# A Minibinder Against the Tr-type G Domain-Containing Protein of Flavobacterium

The target is the Tr-type G domain-containing protein from Flavobacterium.

Target sequence: MKIIALIGKDHCGKTTTLNIVHDLMLENGKSTCKITIGNPIYKDFSDIVDFKTLKIAFFTMGDYSLETTRIIKEYKEFNVDILILASNTKFVNPIKLIEKYDHLLVKKTIDTTNTETGKIAVNNSDAKIIFSLI

Starting binder sequence: SIERPLRRLSRRAERAGRRIIGEARERGLSERALRRLERAYRRYKREALRSFRRYLEENPDAPPGIVDIMAMVYLIRFRHNLRREADELAQ

Computed backbone of the complex, before any changes:
């Protein structure tokens, strides 16, 4: 299992970015079990997507250290090909576990304009980078 | 109490498992393959319930809505595993 982890601080647009990756993947893939997690306003979710010949899992709830560590282990048991997740930079244990796998760490780009247009642009750009790594 | 959410997940897994096994019978799996699929069903159900129990015990303050969502994640895993087993046995 390969892990693509979007790494960033609280409220930097990680969940929004992974929603965009998921949307891009569904243009040529199939969502099989998308689940909204927690408060719907934050749009955290899990899913398993059949994309070409790959089984790709999403888990966007990156603000909980233990849950992130556990979900990585649960997806390892599922034999998914790629796990795409968000992880907070403040959590050491999830990152240590991720580094034991074939992995790519993608740093979240931080919008410096503090505008809605600027936030959309950096999230779209980061999403395209992540999608290109699949 | 964590027993109510666990019983609910158990009932949902039972319904989903019976459906998957019934579909496999309609697809023409042999009686030997169906017996193996039934053993896989019991194993995957136990694994899902054990995993959900662990989550609930480690997260006692989780909102009921989150608890239900996590139960669905484990149910989806159970369903995917059982369908995959059925597909493998059909080959």
């Amino acid at each position: 299992m390969k892990i693509i982890a979007l790494i960033g601080k609280d409220h930097c647009g990680k969940t929004t970015t992974l929603n965009i990756v998921h949307d891009l993947m569904l243009e040529n893939g199939k969502s099989t079990c998308k689940i909204t997690i927690g408060n719907p306003i934050y749009k955290d979710f899990s899913d398993i997507v059949d994309f070409k010949t790959l089984k790709i899992a999403f888990f966007t709830m990156g603000d909980y250290s233990l849950e992130t560590t556990r979900i990585i282990k649960e997806y390892k048991e599922f034999n998914v090909d790629i796990l795409i997740l968000a992880s907070n930079t403040k959590f050491v244990n999830p990152i240590k576990l991720i580094e034991k796998y074939d992995h790519l760490l993608v740093k979240k780009t931080i919008d410096t304009t503090n505008t809605e247009t600027g936030k959309i642009a950096v999230n779209n750009s980061d999403a395209k980078i992540i999608f290109s790594l699949i | 109490s964590i027993e109510r959410p666990l019983r609910r997940l158990s009932r949902r897994a039972e319904r989903a498992g019976r459906r998957i096994i019934g579909e496999a019978r309609e697809r023409g799996l042999s009686e030997r393959a169906l017996r193996r699929l039934e053993r896989a069903y019991r194993r995957y159900k136990r694994e899902a319930l054990r995993s959900f129990r662990r989550y609930l015990e480690e997260n006692p303050d989780a909102p009921p809505g989150i608890v239900d969502i996590m139960a669905m994640v484990y149910l989806i895993r159970f369903r995917h595993n059982l369908r995959r087993e059925a597909d493998e046995l059909a080959q």

Every structure and every effect of a sequence change described here was computed, inferred from a structure prediction model's confidence in the interface and not measured at the bench.

## 1. Glutamate in place of Gly65, methionine in place of Arg77

The first candidate carried two substitutions on the binder's third helix: glutamate in place of Gly65 and methionine in place of Arg77. The model could not place the template reliably on the target, so there were no trustworthy contacts to assign to either old residue.

Predicted change in binding for the pair: none. The candidate was no easier to place than its parent, so the contacts offer no explanation. The starting design remained the template.

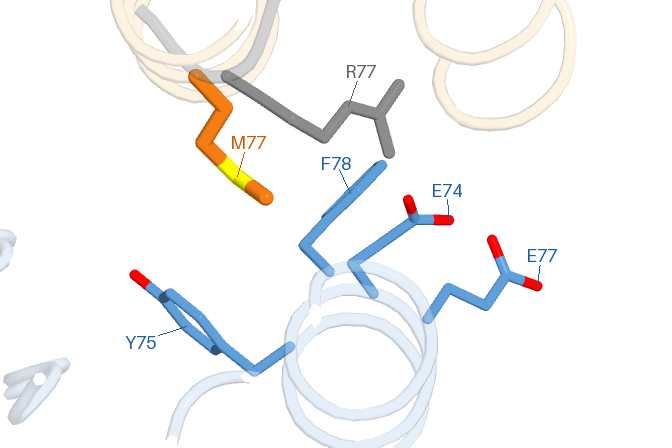
Methionine in place of Arg77 on the binder, with the old side chain in gray, the new one in orange and target residues Glu74, Tyr75, Glu77 and Phe78 in blue. The close-ups each come from a single predicted structure, whose polar contacts are dashed; a bond that most other predictions lack is treated as absent in the text.

## 2. Serine in place of Ile76, glutamine in place of Asn81

Two other helix 3 positions changed next: serine in place of Ile76 and glutamine in place of Asn81. Again, the template gave no dependable view of what the old residues touched.

The paired change was predicted to help binding, and an interface could now be read. The Ser76 side chain hydrogen-bonded to the backbone of target Cys33 and sat against that residue, while Gln81 lay against target Phe78. A small polar side chain probably suits the spot beside Cys33 better than a greasy, branched one, though the two substitutions were not separated. This candidate became the template.

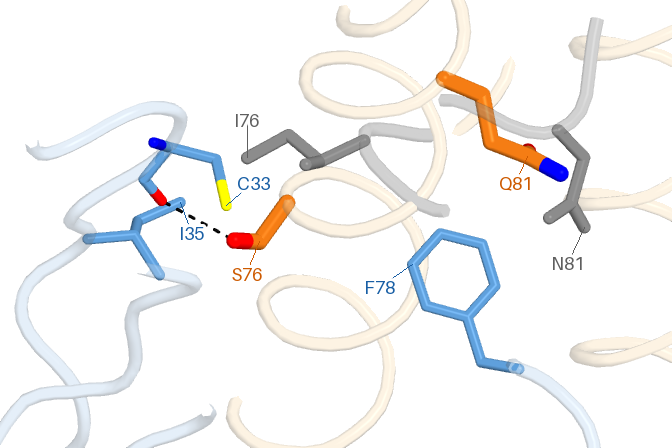
Serine in place of Ile76 and glutamine in place of Asn81 on the binder, near target residues Cys33, Ile35 and Phe78.

## 3. Glutamate in place of Met70

This candidate had one substitution, glutamate in place of Met70 on helix 3. In the template, Met70 rested against target Arg70 and Ile71.

With glutamate at this position, predicted binding came out weaker than for the template. The model no longer found a reliable pose, so no new contacts can be described. Glutamate could in principle attract Arg70, but a charged group is a poor partner for the greasy Ile71, which may be why the exchange did not pay. The template stayed as it was.

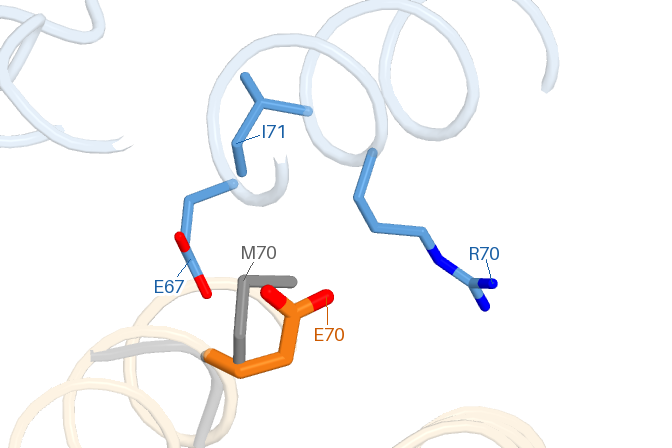
Glutamate in place of Met70 on the binder, laid onto the earlier design's pose, with target residues Glu67, Arg70 and Ile71.

## 4. Alanine in place of Arg77, asparagine in place of Gln81

Both substitutions faced the same part of the target: alanine in place of Arg77 and asparagine in place of Gln81. Arg77 had formed a salt bridge with target Glu74 and lain against target Phe78, which Gln81 also touched.

Predicted change in binding: a decrease. The interface could not be placed with confidence. Alanine has neither the charge to pair with Glu74 nor the length to cover much of Phe78, and asparagine is shorter than glutamine, so lost reach is a reasonable suspect. The pair does not show which loss mattered more. The template was kept.

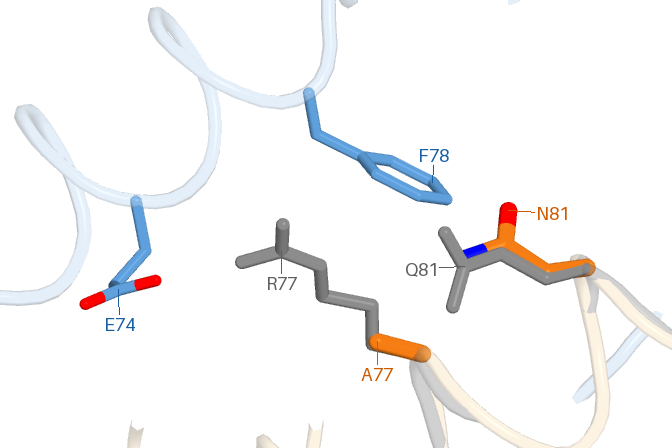
Alanine in place of Arg77 and asparagine in place of Gln81 on the binder, laid onto the earlier design's pose, with target residues Glu74 and Phe78.

## 5. Phenylalanine in place of Met72

Here the single substitution was phenylalanine in place of Met72, a helix 3 residue that made contact with target Ile35.

The change was predicted to hurt binding, and no dependable pose emerged. Both side chains are greasy, so polarity is unlikely to be the issue. Phenylalanine's rigid, bulky ring may simply fit less well beside Ile35 than methionine's flexible chain. The template did not change.

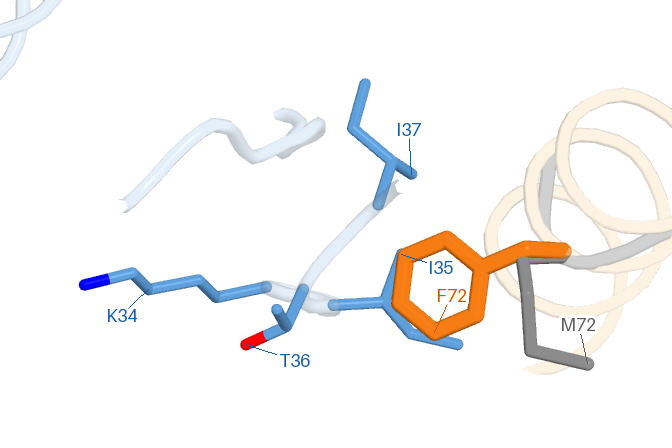
Phenylalanine in place of Met72 on the binder, laid onto the earlier design's pose, with target residues Lys34, Ile35, Thr36 and Ile37.

## 6. Isoleucine in place of Ser76, leucine in place of His80

This candidate returned position 76 to its original isoleucine, in place of Ser76, and put leucine in place of His80. Ser76 held its hydrogen bond to the backbone of target Cys33. His80 hydrogen-bonded to target Thr32 and lay among Thr32, Cys33, Ile48 and Phe78.

With both substitutions, predicted binding came out weaker than for the template, and the pose was no longer reliable. Neither new side chain can form a hydrogen bond, so the likely cost was polar contact at Thr32, at Cys33, or at both. The template was retained.

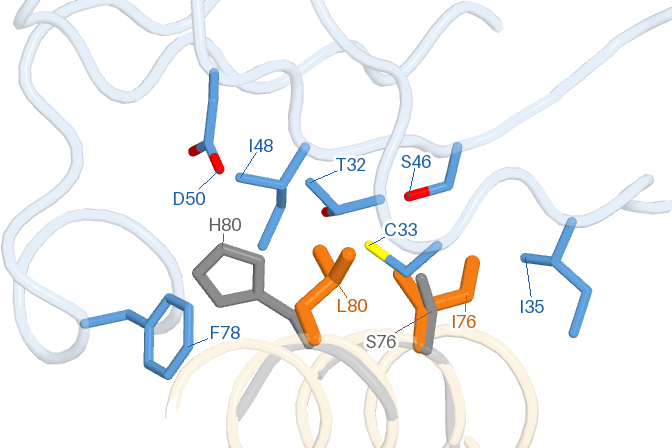
Leucine in place of His80 and isoleucine in place of Ser76 on the binder, laid onto the earlier design's pose, with target residues including Thr32, Cys33, Ile48 and Phe78.

## 7. Glutamate in place of Arg54, leucine in place of His80

Leucine in place of His80 appeared again, now joined by glutamate in place of Arg54 on helix 2. Arg54 sat close to target Arg70, a pairing of like charges. His80 made the same contacts with Thr32 and its neighbors as before.

Predicted change in binding: a decrease, again without a trustworthy pose. On charge alone, glutamate should have been more welcome than arginine near Arg70. The loss of histidine's polar contact may have outweighed that, but this combination cannot confirm it. The template carried on unchanged.

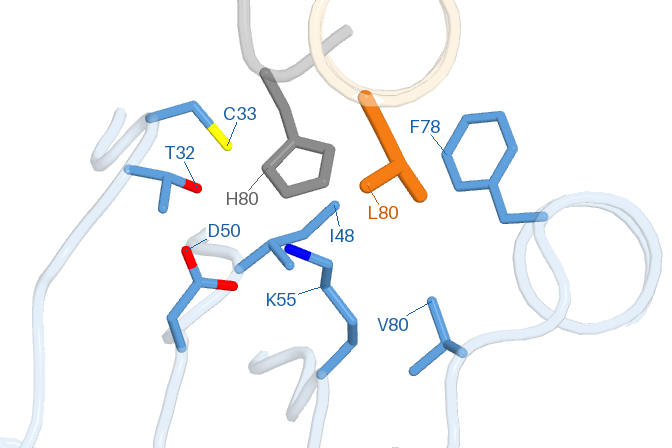
Leucine in place of His80 on the binder, with target residues including Thr32, Cys33, Ile48 and Phe78.

## 8. Arginine in place of Ser76

Position 76 was changed alone this time, with arginine in place of Ser76. The serine was still hydrogen-bonded to the backbone of target Cys33 and resting against it.

The substitution was predicted to hurt binding. No confident placement was found, so arginine's own contacts are unknown. Arginine is polar, like serine, but much larger and positively charged, which suggests that size, charge or both are poorly tolerated here. The template stood.

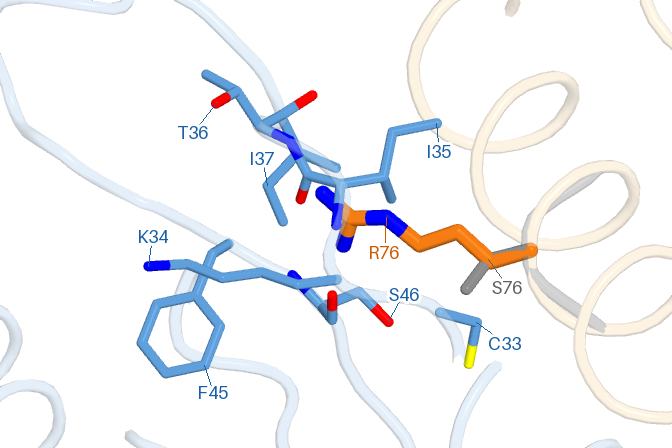
Arginine in place of Ser76 on the binder, laid onto the earlier design's pose, with target residues including Cys33, Lys34 and Ile35.

## 9. Isoleucine in place of Leu75, glutamate in place of Arg79

The two substitutions were isoleucine in place of Leu75 and glutamate in place of Arg79, both on helix 3. Leu75 touched target Ile35. The Arg79 side chain hydrogen-bonded to the backbone of target Cys33 and Lys34 and also lay against Cys33.

With this pair, predicted binding came out weaker than for the template, and the contacts could no longer be read. Glutamate is shorter than arginine and opposite in charge, so it probably could not replace those backbone hydrogen bonds. The milder leucine-to-isoleucine change may also have contributed. The template was not replaced.

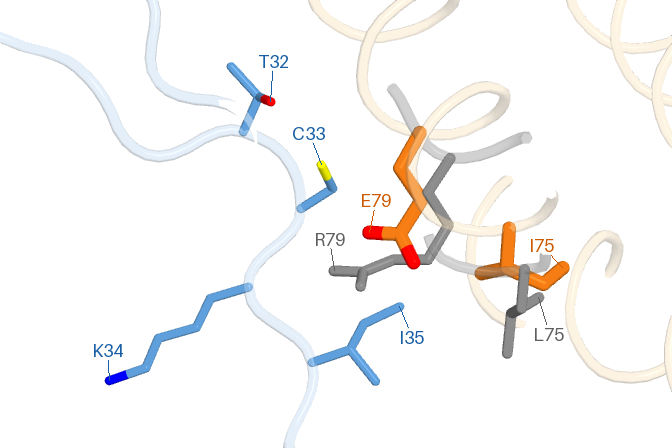
Glutamate in place of Arg79 and isoleucine in place of Leu75 on the binder, near target residues Thr32, Cys33, Lys34 and Ile35.

## 10. Serine in place of Tyr74, leucine in place of Arg84

Next came serine in place of Tyr74 and leucine in place of Arg84. Tyr74 hydrogen-bonded to target Arg70 and Glu74 and lay against Glu74. Arg84 sat near target Lys55, where two positive charges faced each other.

Predicted change in binding: a decrease, with no reliable pose. Leucine removed a like-charge pairing, which should not hurt in itself. The more likely cost was tyrosine's broad, polar-tipped ring, which serine is too small to replace. The template was unchanged.

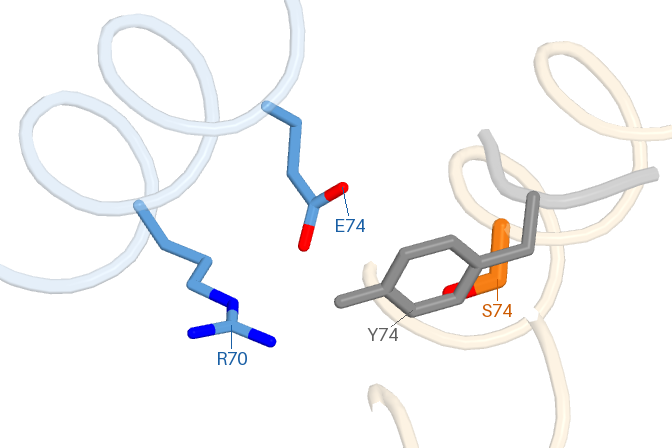
Serine in place of Tyr74 on the binder, near target residues Arg70 and Glu74.

## 11. Glutamate in place of Gly65

Glutamate in place of Gly65, seen earlier alongside another change, was now made alone. Gly65 had no steady contact with the target.

The substitution was predicted to help binding, and by a large margin. Glu65 itself only grazed target Tyr64, while Ser76, farther along the helix, gained contact with target Ile35. These contacts do not explain so large a gain. The first candidate, which also carried methionine at position 77, had shown no benefit, but its template lacked Ser76 and Gln81. This candidate became the template.

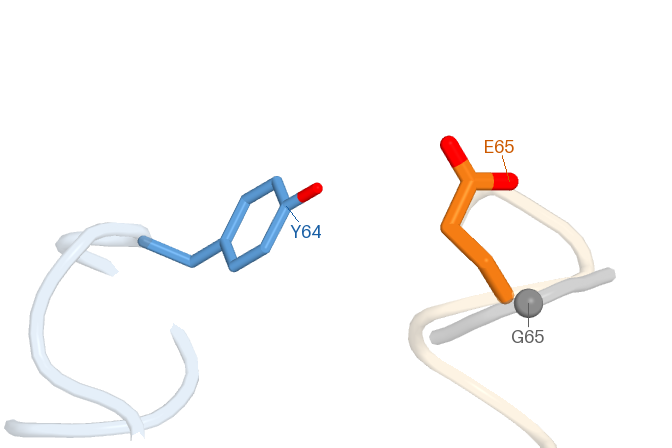
Glutamate in place of Gly65 on the binder, near target residue Tyr64.

## 12. Glycine in place of Glu65, asparagine in place of Gln81

This candidate put glycine back in place of Glu65 and asparagine in place of Gln81. Glu65 made its light contact with target Tyr64, and Gln81 lay against target Phe78.

With both substitutions, predicted binding came out weaker than for the template. Asn81 still reached Phe78, but Gly65 touched nothing steadily. Elsewhere, Ile69 lost target Ile37 and Ser76 lost target Ile35. The drop agrees with the gain seen when Glu65 was introduced alone, although asparagine may have added to it. The template was kept.

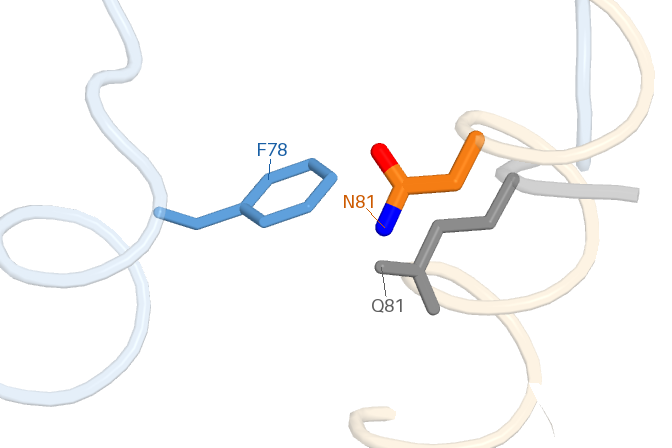
Asparagine in place of Gln81 on the binder, near target residue Phe78.

## 13. Glutamate in place of Ser51, alanine in place of Val73

One substitution fell on helix 2, glutamate in place of Ser51, and one on helix 3, alanine in place of Val73. Ser51 was only lightly in touch with target Arg70. Val73 nestled against target Phe59 and Ile71.

Predicted change in binding: a large decrease. The binder settled in a different pose, in which Glu51 had no steady contact and Ala73 met target Ile35 instead. Alanine offers less greasy surface than valine, which may have weakened the hold on Phe59 and Ile71, but the shared change leaves this unproven. The template remained in place.

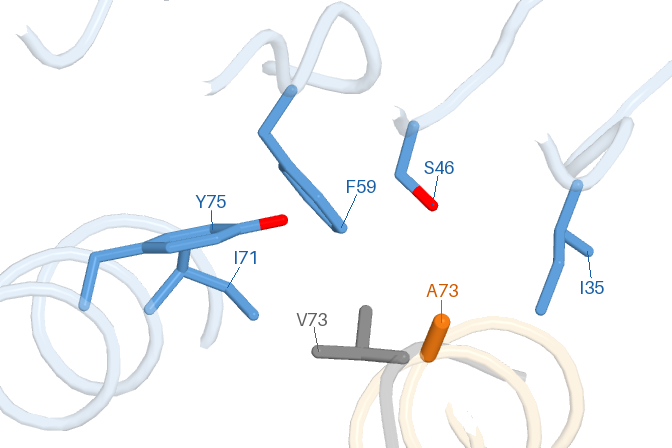
Alanine in place of Val73 on the binder, near target residues Ile35, Ser46, Phe59, Ile71 and Tyr75.

## 14. Methionine in place of Arg77, alanine in place of Gln91

Methionine in place of Arg77 returned, paired with alanine in place of Gln91 near the binder's end. Arg77 formed a salt bridge with target Glu74 and lay against target Tyr75 and Phe78. Gln91 had no steady contact.

The pair was predicted to help binding by a large margin. Met77 touched Glu74, Tyr75 and Phe78, while Ala91 touched nothing steadily. An uncharged, greasy chain probably suits the two aromatic rings well enough to offset the lost salt bridge. Position 77 is the likelier source of the gain, though it was not isolated. This candidate became the template.

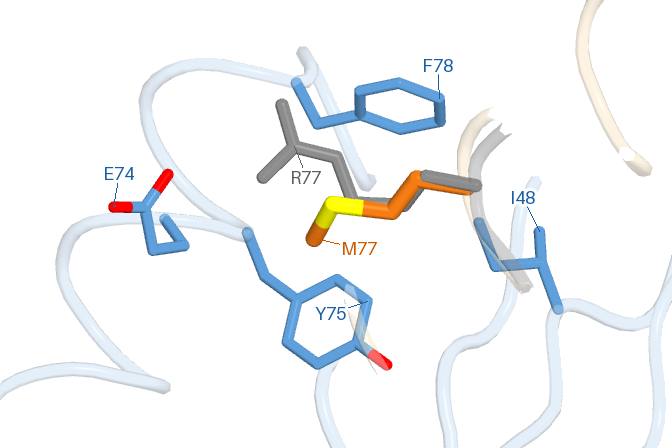
Methionine in place of Arg77 on the binder, near target residues Ile48, Glu74, Tyr75 and Phe78.

## 15. Tryptophan in place of Arg54, leucine in place of Ser76

The substitutions were tryptophan in place of Arg54 and leucine in place of Ser76. Arg54 lay near the like charge of target Arg70 but also formed salt bridges with target Glu74 and Glu77. Ser76 hydrogen-bonded to the backbone of target Cys33 and touched Cys33 and Ile35.

With this pair, predicted binding came out far weaker than for the template. Trp54 barely met Arg70. Leu76 spread across Cys33, Ile35, Ser46, Asp47 and Ile48, and Ile69 gained Tyr64, but Arg79 lost its hydrogen bond to the Cys33 backbone. More greasy contact apparently did not make up for the lost salt bridges and hydrogen bonds. The template was retained.

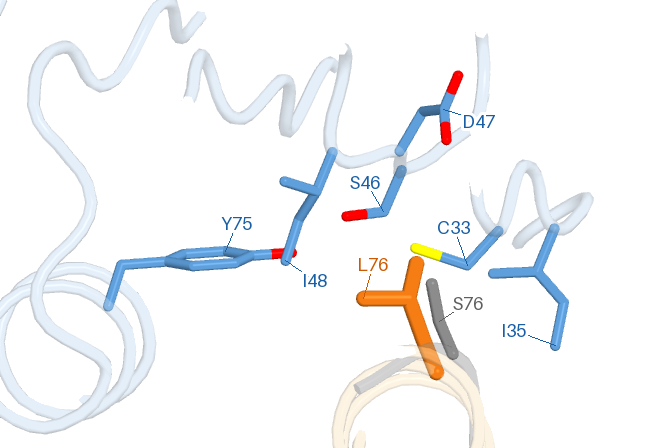
Leucine in place of Ser76 on the binder, near target residues including Cys33, Ile35, Asp47 and Ile48.

## 16. Alanine in place of Ile66, lysine in place of Arg84

This candidate had alanine in place of Ile66 and lysine in place of Arg84. Ile66 touched target Tyr64 and Glu67, while Arg84 still sat near the like charge of target Lys55.

The pair was predicted to help binding. Ala66 kept both of its predecessor's contacts, and Lys84 formed a salt bridge with target Asp50. Tyr55 gained contact with Glu67, Ile69 with Tyr64 and Met70 with Arg70, while Arg79 lost its hydrogen bond to the Cys33 backbone. Trading a like-charge neighbor for an opposite one may account for part of the gain, though alanine's share is unknown. This candidate became the template.

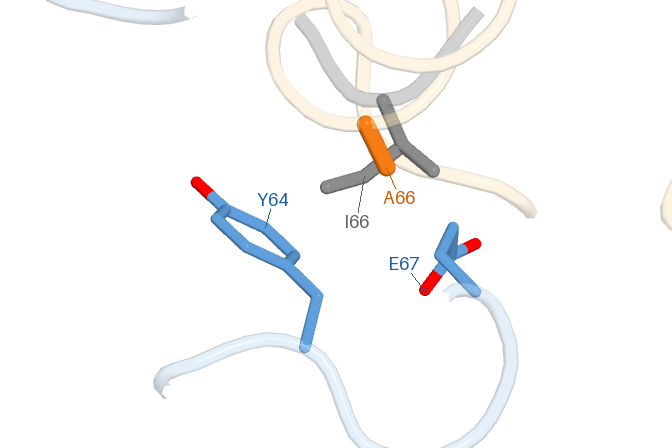
Alanine in place of Ile66 on the binder, near target residues Tyr64 and Glu67.

## 17. Histidine in place of Met70, methionine in place of Arg79

Here histidine took the place of Met70 and methionine the place of Arg79. Met70 lay against target Glu67, Arg70 and Ile71. Arg79 touched target Cys33, and its side chain hydrogen-bonded to the backbone of Lys34.

Predicted change in binding: a large decrease. His70 kept the same three neighbors, and Met79 still touched Cys33 but lost the bond to Lys34. Tyr55 also lost its hydrogen bond and contact with Glu67, and Ile69 lost Ile37. Methionine's inability to hydrogen-bond in arginine's place is one plausible cause, but histidine cannot be cleared. The template was unchanged.

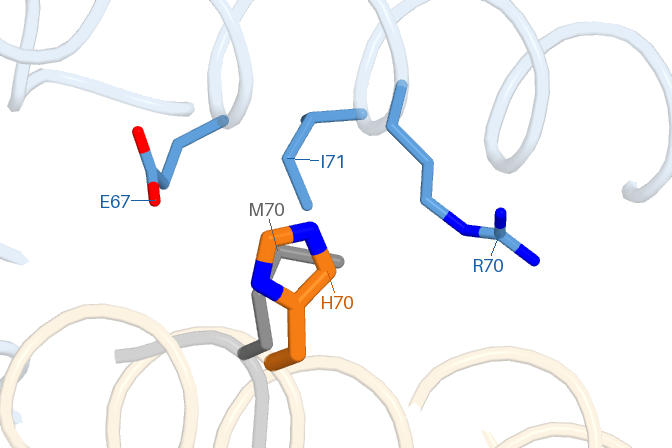
Histidine in place of Met70 on the binder, near target residues Glu67, Arg70 and Ile71.

## The overall best design

The best design overall was the candidate with Ala66 and Lys84, which also carried Glu65, Ser76, Met77, Gln81 and Ala91. It was predicted to bind far better than the starting design, through an interface the model placed with confidence.

Final binder sequence: SIERPLRRLSRRAERAGRRIIGEARERGLSERALRRLERAYRRYKREALRSFRRYLEENPDAPPEAVDIMAMVYLSMFRHQLRKEADELAA

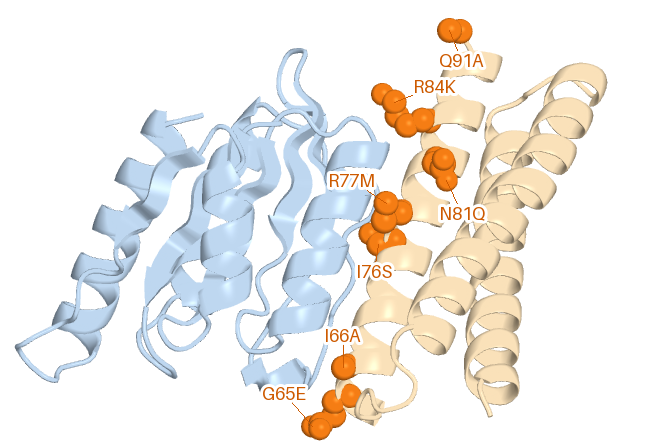
The whole final complex, with the target in pale blue, the binder in pale orange and the side chains that differ from the start shown as orange spheres.

## What this target wants from a binder

The predictions favor a binder whose third helix carries most of the interface, with greasy and polar side chains each in their own places. Position 76 has the clearest rule: keep it small and polar. Serine bonds to the backbone of target Cys33, arginine alone was worse, and isoleucine and leucine each appeared in weaker pairs. Nearby, His80 at Thr32 and Arg79 at the Cys33 and Lys34 backbone look worth keeping for their hydrogen bonds, although every test of them included a second change.

Flexible, greasy side chains are favored at positions 70 and 72. Glutamate at 70 and phenylalanine at 72 were each worse alone. Val73 against Phe59 and Ile71, and Leu75 against Ile35, fit the same pattern with less certainty. At position 77, methionine appears to suit Tyr75 and Phe78, but only once the rest of the interface was in place; alanine there came with a loss. Gln81 is a sensible companion at Phe78, since both pairs containing asparagine fell.

Around the edge, charge and polarity matter. Lys84 pairs with Asp50, and Tyr74 reaches Glu74. Arg54 is best left alone for now, despite its closeness to Arg70, because both pairs that replaced it were worse. Glu58 with Arg70 and Asp87 with Lys30 form salt bridges that were never tested. Glu65 is strongly favored for reasons its contacts do not reveal. The main things to avoid are bulk or charge at position 76, a charge at position 70, and giving up hydrogen bonds for extra greasy contact.